# Tuning a minibinder against a KOW domain protein

The target is a KOW domain-containing protein from Verrucomicrobiota.

Target sequence: MPDEAANRSARKAHSGDDSGGRGDEHSPLQARAAFIQNWSWEFVVSFNRGACERGRSQHGHNQEPHQKVRDEWQETRHQTLTLLETLDFLFRCHRAAPFLFFNSNTFAEIARRLVDVLFADLPLARRHDAASLAAHYVAGVLDRDSMTGGIEALSEAADFRPGDRVRTLKGSRKGVVRRILTDGRIAWLPDGNKAELIALPESLLHER

Starting minibinder sequence: MDIFDEIEKAVMSAKSLDEAPKAGIAVYNKHKKAGVSDENLNSAAFAINFTLLEYKDMLLERGLQ

All structures and outcomes here are computed predictions, and none has been checked by experiment.

Round 1. The starting design is the parent, and the mutation is L53→K in its third helix, where leucine rests against the target's D116 and V117. Computed binding goes down sharply. The variant has no reliable docked position. Lysine could in principle pair with D116, but losing a nonpolar partner for V117 probably matters more.

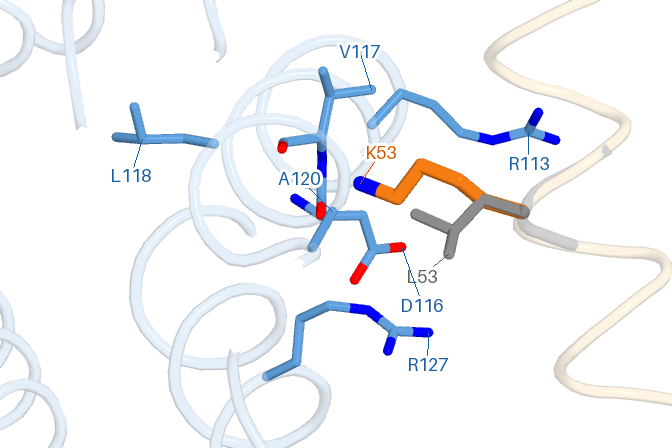
L53→K laid onto the parent's pose near target D116 and V117, with the old side chain gray, the new one orange and target residues blue. These views use one predicted model apiece and draw its polar contacts as dashes; the description keeps to bonds found in a majority of the models.

Round 2. Farther along helix 3, L60→E replaces a leucine that touches the target's L124. This is expected to reduce affinity. The binder's placement becomes uncertain, plausibly because a carboxylate prefers water to the greasy side chain of L124.

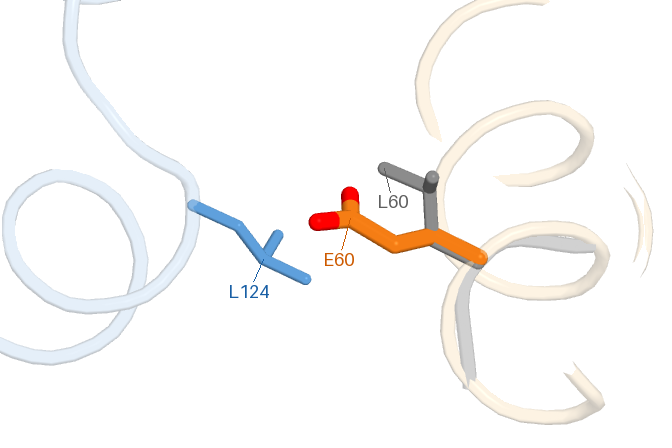
L60→E laid onto the parent's pose beside target L124.

Round 3. D2→A trims a loop residue near the binder's N-terminus, where aspartate makes a hydrogen bond to target S46 and a salt bridge with target R49. The variant comes out far behind in the prediction, with no dependable pose. Alanine can make neither interaction, and the missing charge opposite R49 is a likely cause.

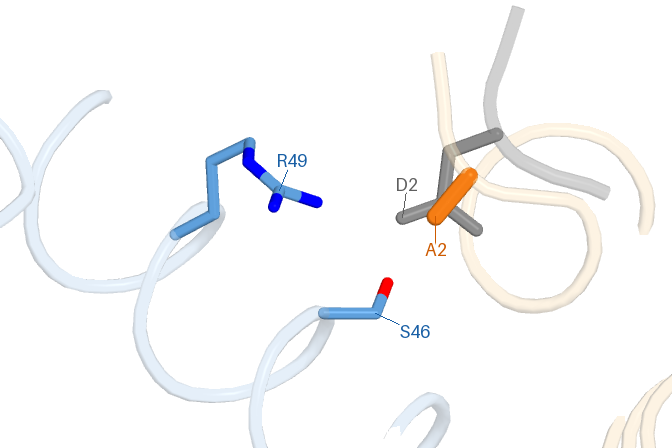
D2→A overlaid on the parent's pose, with target S46 and R49.

Round 4. N49→W puts tryptophan on helix 3 in place of an asparagine that has no consistent contact with the target. It is predicted to be very harmful. No trustworthy complex emerges, and no lost contact explains why. The bulky ring may simply crowd its surroundings.

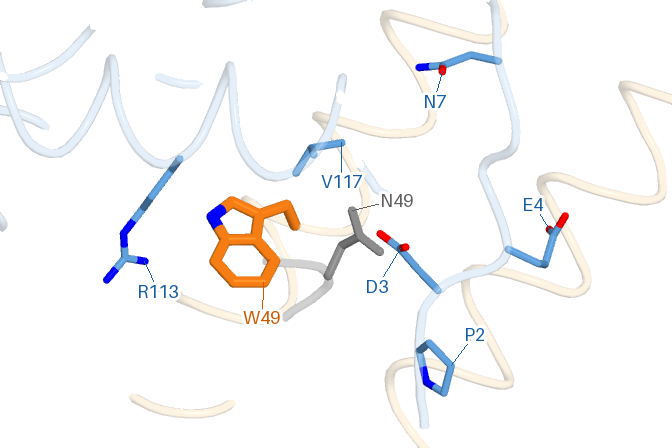
N49→W with target P2, D3, E4, N7, R113 and V117.

Round 5. The binder's F46, on helix 3, lies against N38 and W39 in a target loop, and F46→L swaps its ring for a smaller, branched side chain. Computed binding falls steeply, and the docking is unresolved. Leucine is still hydrophobic, which suggests that this patch needs the reach or flat face of the ring.

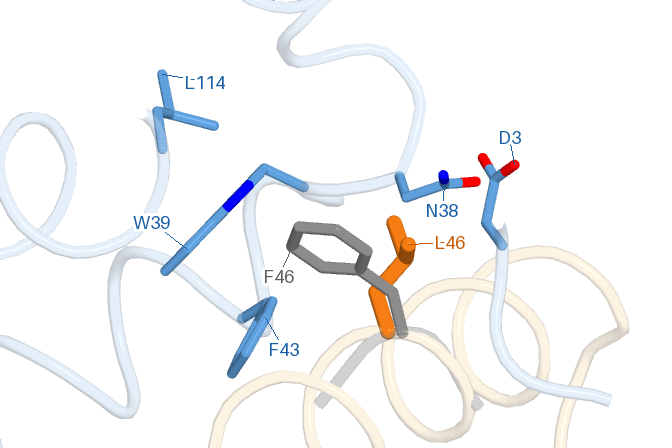
F46→L laid onto the parent's pose near target N38, W39 and F43.

Round 6. S43→N enlarges a helix 3 serine that hydrogen bonds to the target's backbone at N38 and S40 and to the S40 side chain, while also touching target F43. A large reduction in affinity is expected. The prediction cannot place this variant reliably. Asparagine also forms hydrogen bonds, but it is probably too long for a spot where a hydroxyl sits so close to the backbone.

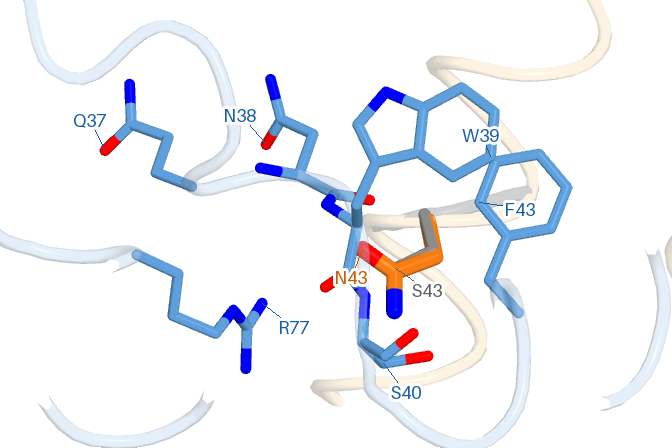
S43→N overlaid on the parent's pose, with target N38, W39, S40 and F43.

Round 7. On helix 1, F4→M changes a phenylalanine that lies across E42, F43 and S46 of a target helix. The variant finishes far behind the parent in the prediction. Its binding geometry is uncertain, and a flexible methionine may cover this surface less well than a rigid ring.

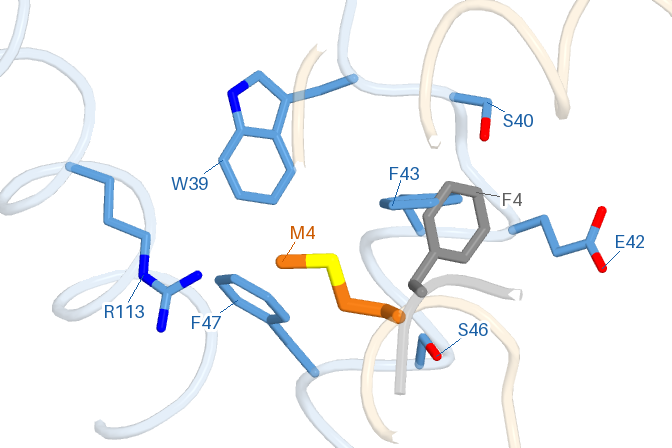
F4→M among target residues including E42, F43 and S46.

Round 8. F4→Y keeps the ring that meets target E42, F43 and S46 and adds a hydroxyl at its tip. This too is predicted to be very harmful, leaving no convincing pose. The hydroxyl may lack room or a hydrogen bond partner. Together with methionine, it suggests a site closely matched to phenylalanine.

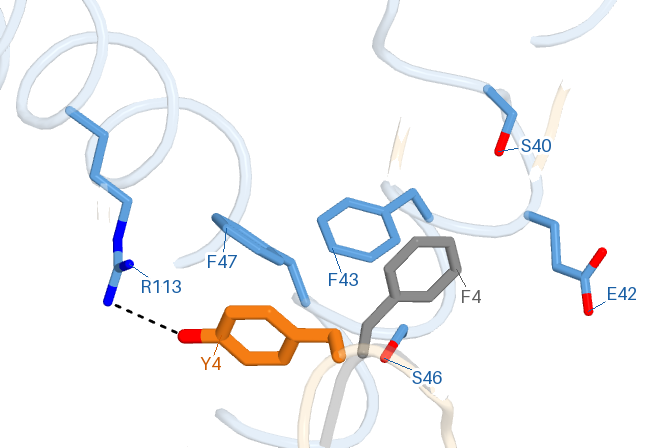
F4→Y with target E42, F43, S46, F47 and R113.

Round 9. D57→E adds one carbon to a helix 3 aspartate that touches target L124 and forms a salt bridge with target R127. Computed binding goes down, and the new contacts cannot be read with confidence. Since the charge is unchanged, the likely issue is where the longer chain puts its carboxylate.

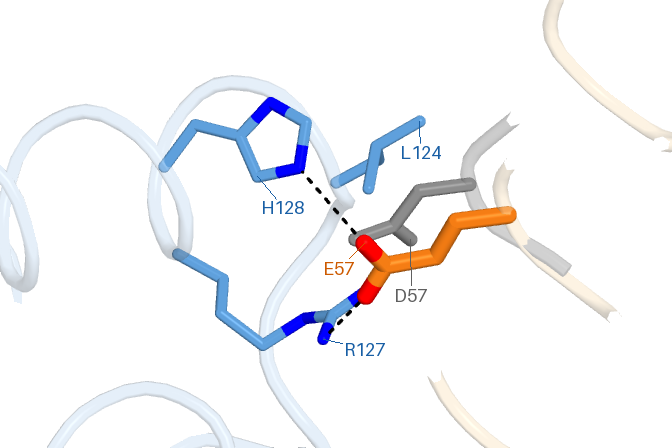
D57→E beside target L124, R127 and H128.

Round 10. The binder's N40, on helix 3, hydrogen bonds to the target's S40 and leans on its E42. Shortening it with N40→S is expected to reduce affinity greatly. No settled arrangement results, perhaps because serine cannot reach the partners that the amide does.

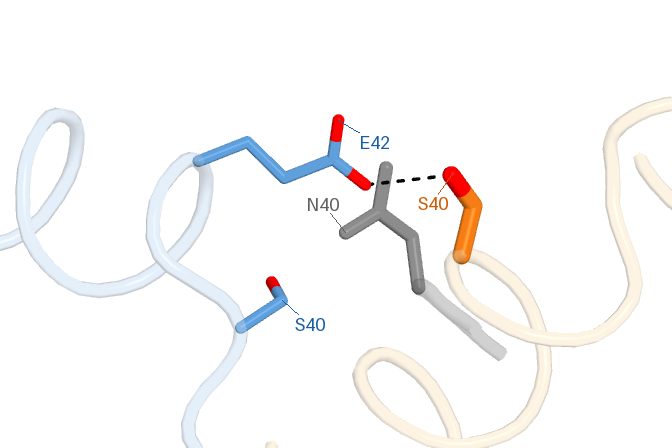
The binder's N40→S next to target S40 and E42.

Round 11. D57→I puts a branched hydrocarbon where aspartate meets target L124 and pairs with target R127. The variant comes out behind in the prediction, and its pose is unclear. Isoleucine might suit L124 but cannot form a salt bridge. Read alongside glutamate, this suggests that both charge and length matter at position 57.

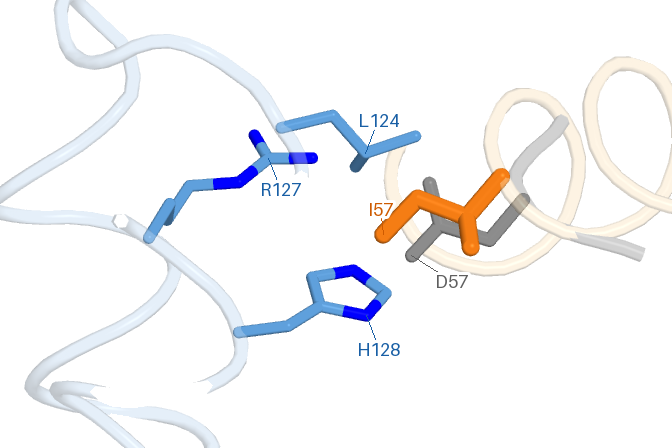
D57→I beside target L124, R127 and H128.

Round 12. On helix 1, D5→M replaces an aspartate that hydrogen bonds to target S46. Computed binding goes up sharply, and this variant becomes the parent. M5 lies against target R49, and elsewhere the binder's D57 gains a contact with target H128. Arginine has a hydrocarbon stem beneath its charged tip, and covering it with methionine may be worth more than a hydrogen bond that requires drawing a carboxylate partly out of water.

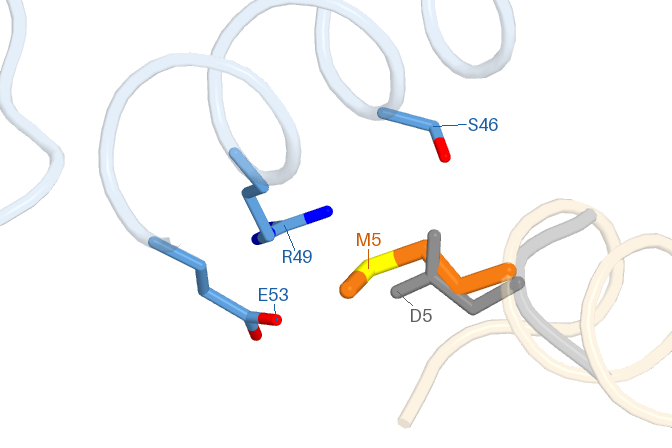
D5→M with target S46, R49 and E53.

Round 13. E54→R reverses the charge of a helix 3 glutamate that forms a salt bridge with target R113. The mutation is expected to enhance affinity, so it joins M5 in the parent. R54 rests against R113, bringing two positive charges close together. Arginines can stack their flat ends, which might offset the repulsion, but the contacts do not really explain the gain.

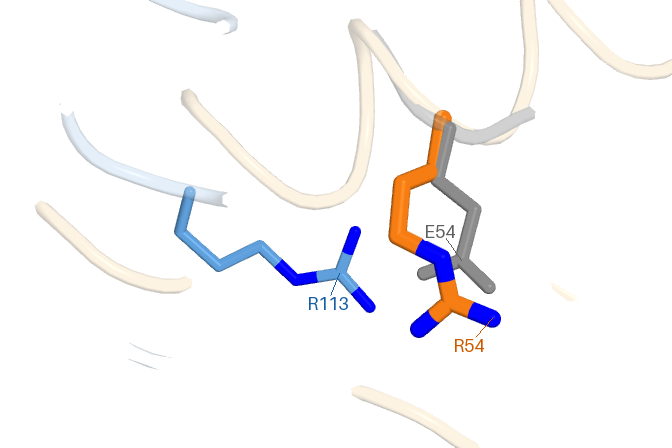
E54→R next to target R113.

Round 14. L53→Y brings an aromatic ring to the helix 3 position where leucine touches target D116 and V117. It is predicted to be harmless but no real help, and the parent keeps leucine. Y53 retains only the V117 contact. The binder's A45 now reaches target M1, and its F50 reaches target L114 and V117, while its D2 lets go of target S46 and its S43 of target F43. These gains and losses may roughly cancel.

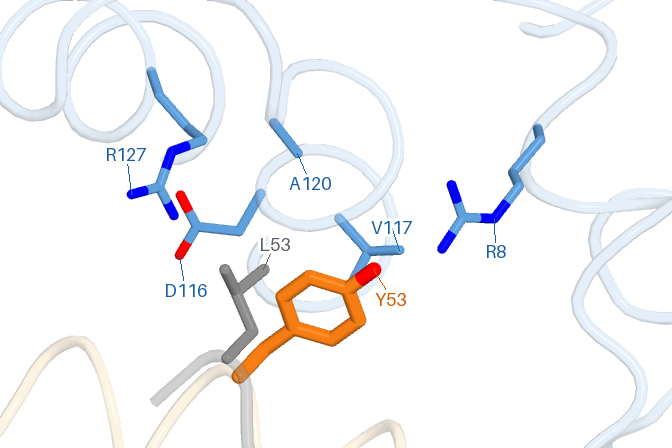
L53→Y near target D116, V117, A120 and R127.

Round 15. E39→D shortens a helix 3 glutamate that sits against target S40 and pairs with target R77. Computed binding stays about level, so the parent is unchanged. D39 keeps the salt bridge but loses the S40 contact, and the binder's D2 sits less snugly against target S46. The charge pair seems to be what counts, and either acid supplies it.

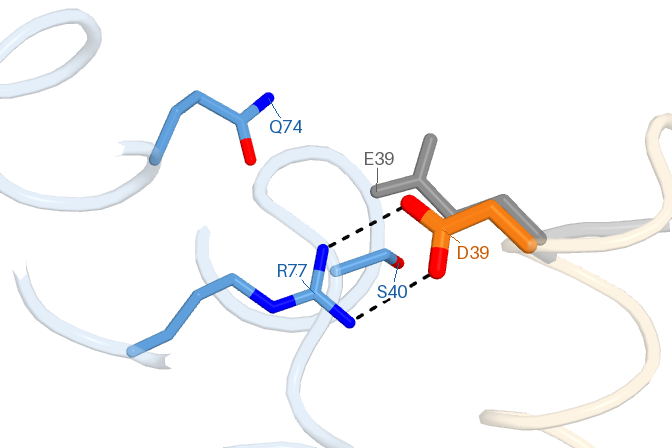
E39→D with target S40, Q74 and R77.

Round 16. F50→I replaces a helix 3 ring that contacts the target's W39, F43, F47 and R113. The variant comes out ahead in the prediction and becomes the parent. I50 keeps W39 and F43, gives up F47 and R113, and picks up target V117, while the binder's D2 loses its hydrogen bond and contact with target S46. A compact, branched side chain may fit better between those rings and the valine.

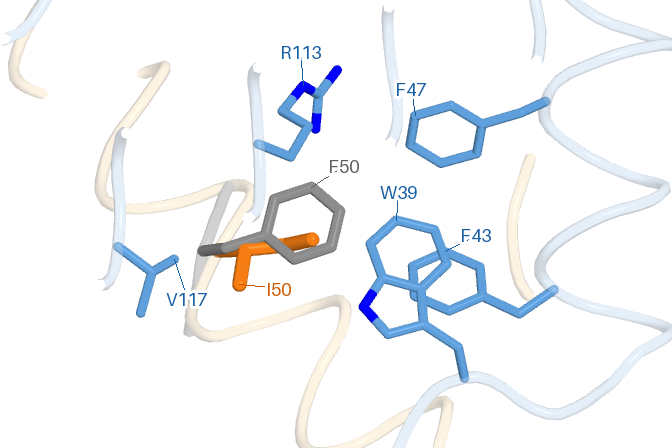
F50→I among target W39, F43, F47, R113 and V117.

Round 17. E39→L removes the charge from the helix 3 position that touches target S40 and forms a salt bridge with target R77. This is predicted to be harmful, and glutamate stays. L39 still meets S40, and the binder's D2 regains its hydrogen bond and contact with target S46, but the R77 pairing is gone. Because aspartate is tolerated here, the lost charge is the likeliest reason.

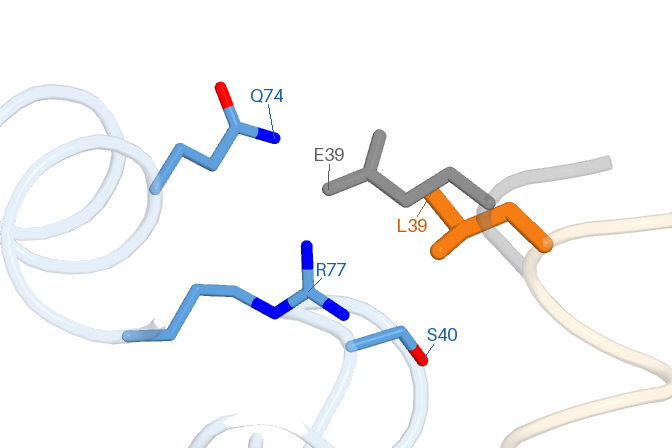
E39→L with target S40, Q74 and R77.

The best design overall carries D5→M, E54→R and F50→I. It comes out far ahead of the start in the prediction, and its interface is modelled with confidence.

Final sequence: MDIFMEIEKAVMSAKSLDEAPKAGIAVYNKHKKAGVSDENLNSAAFAINITLLRYKDMLLERGLQ

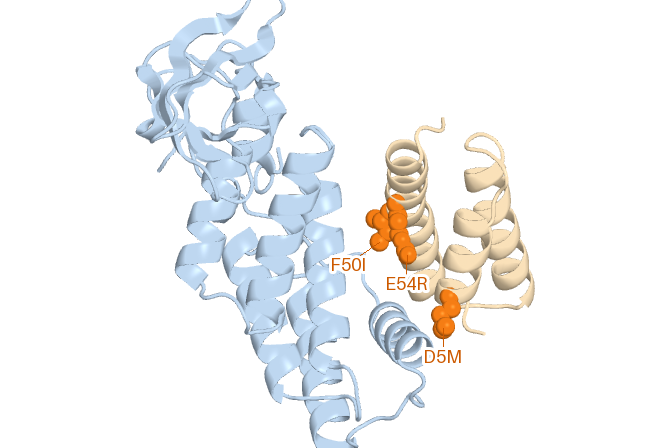
The final complex, with the target pale blue, the binder pale orange and the side chains that differ from the start as orange spheres.

What does this target want from a binder? The predictions favor well-fitted nonpolar side chains around its W39, F43 and V117. On the binder, that means phenylalanine at 4 and 46, isoleucine over phenylalanine at 50, and leucine or tyrosine at 53, with the untested A47 also against target F43. Methionine at 5 and leucine at 60 extend this cover to the target's R49 and L124.

Among polar contacts, the predictions favor serine at binder position 43 and asparagine at 40, hydrogen bonding to the target loop that runs from N38 to S40. They also favor acids opposite the target's R49, R77 and R127: aspartate at 2, either acid at 39, and aspartate at 57. Target R113 is less straightforward, since it pairs with the binder's E8 in the final model, yet arginine is preferred to glutamate beside it at 54.

The changes to avoid, by these predictions, are lysine at 53, glutamate at 60, tryptophan at 49, and nonpolar replacements for the acids at 2, 39 and 57. Even mild-looking swaps at 4, 40, 43, 46 and 57 lower computed binding, so the size and shape of a side chain appear to matter as much as its chemical class.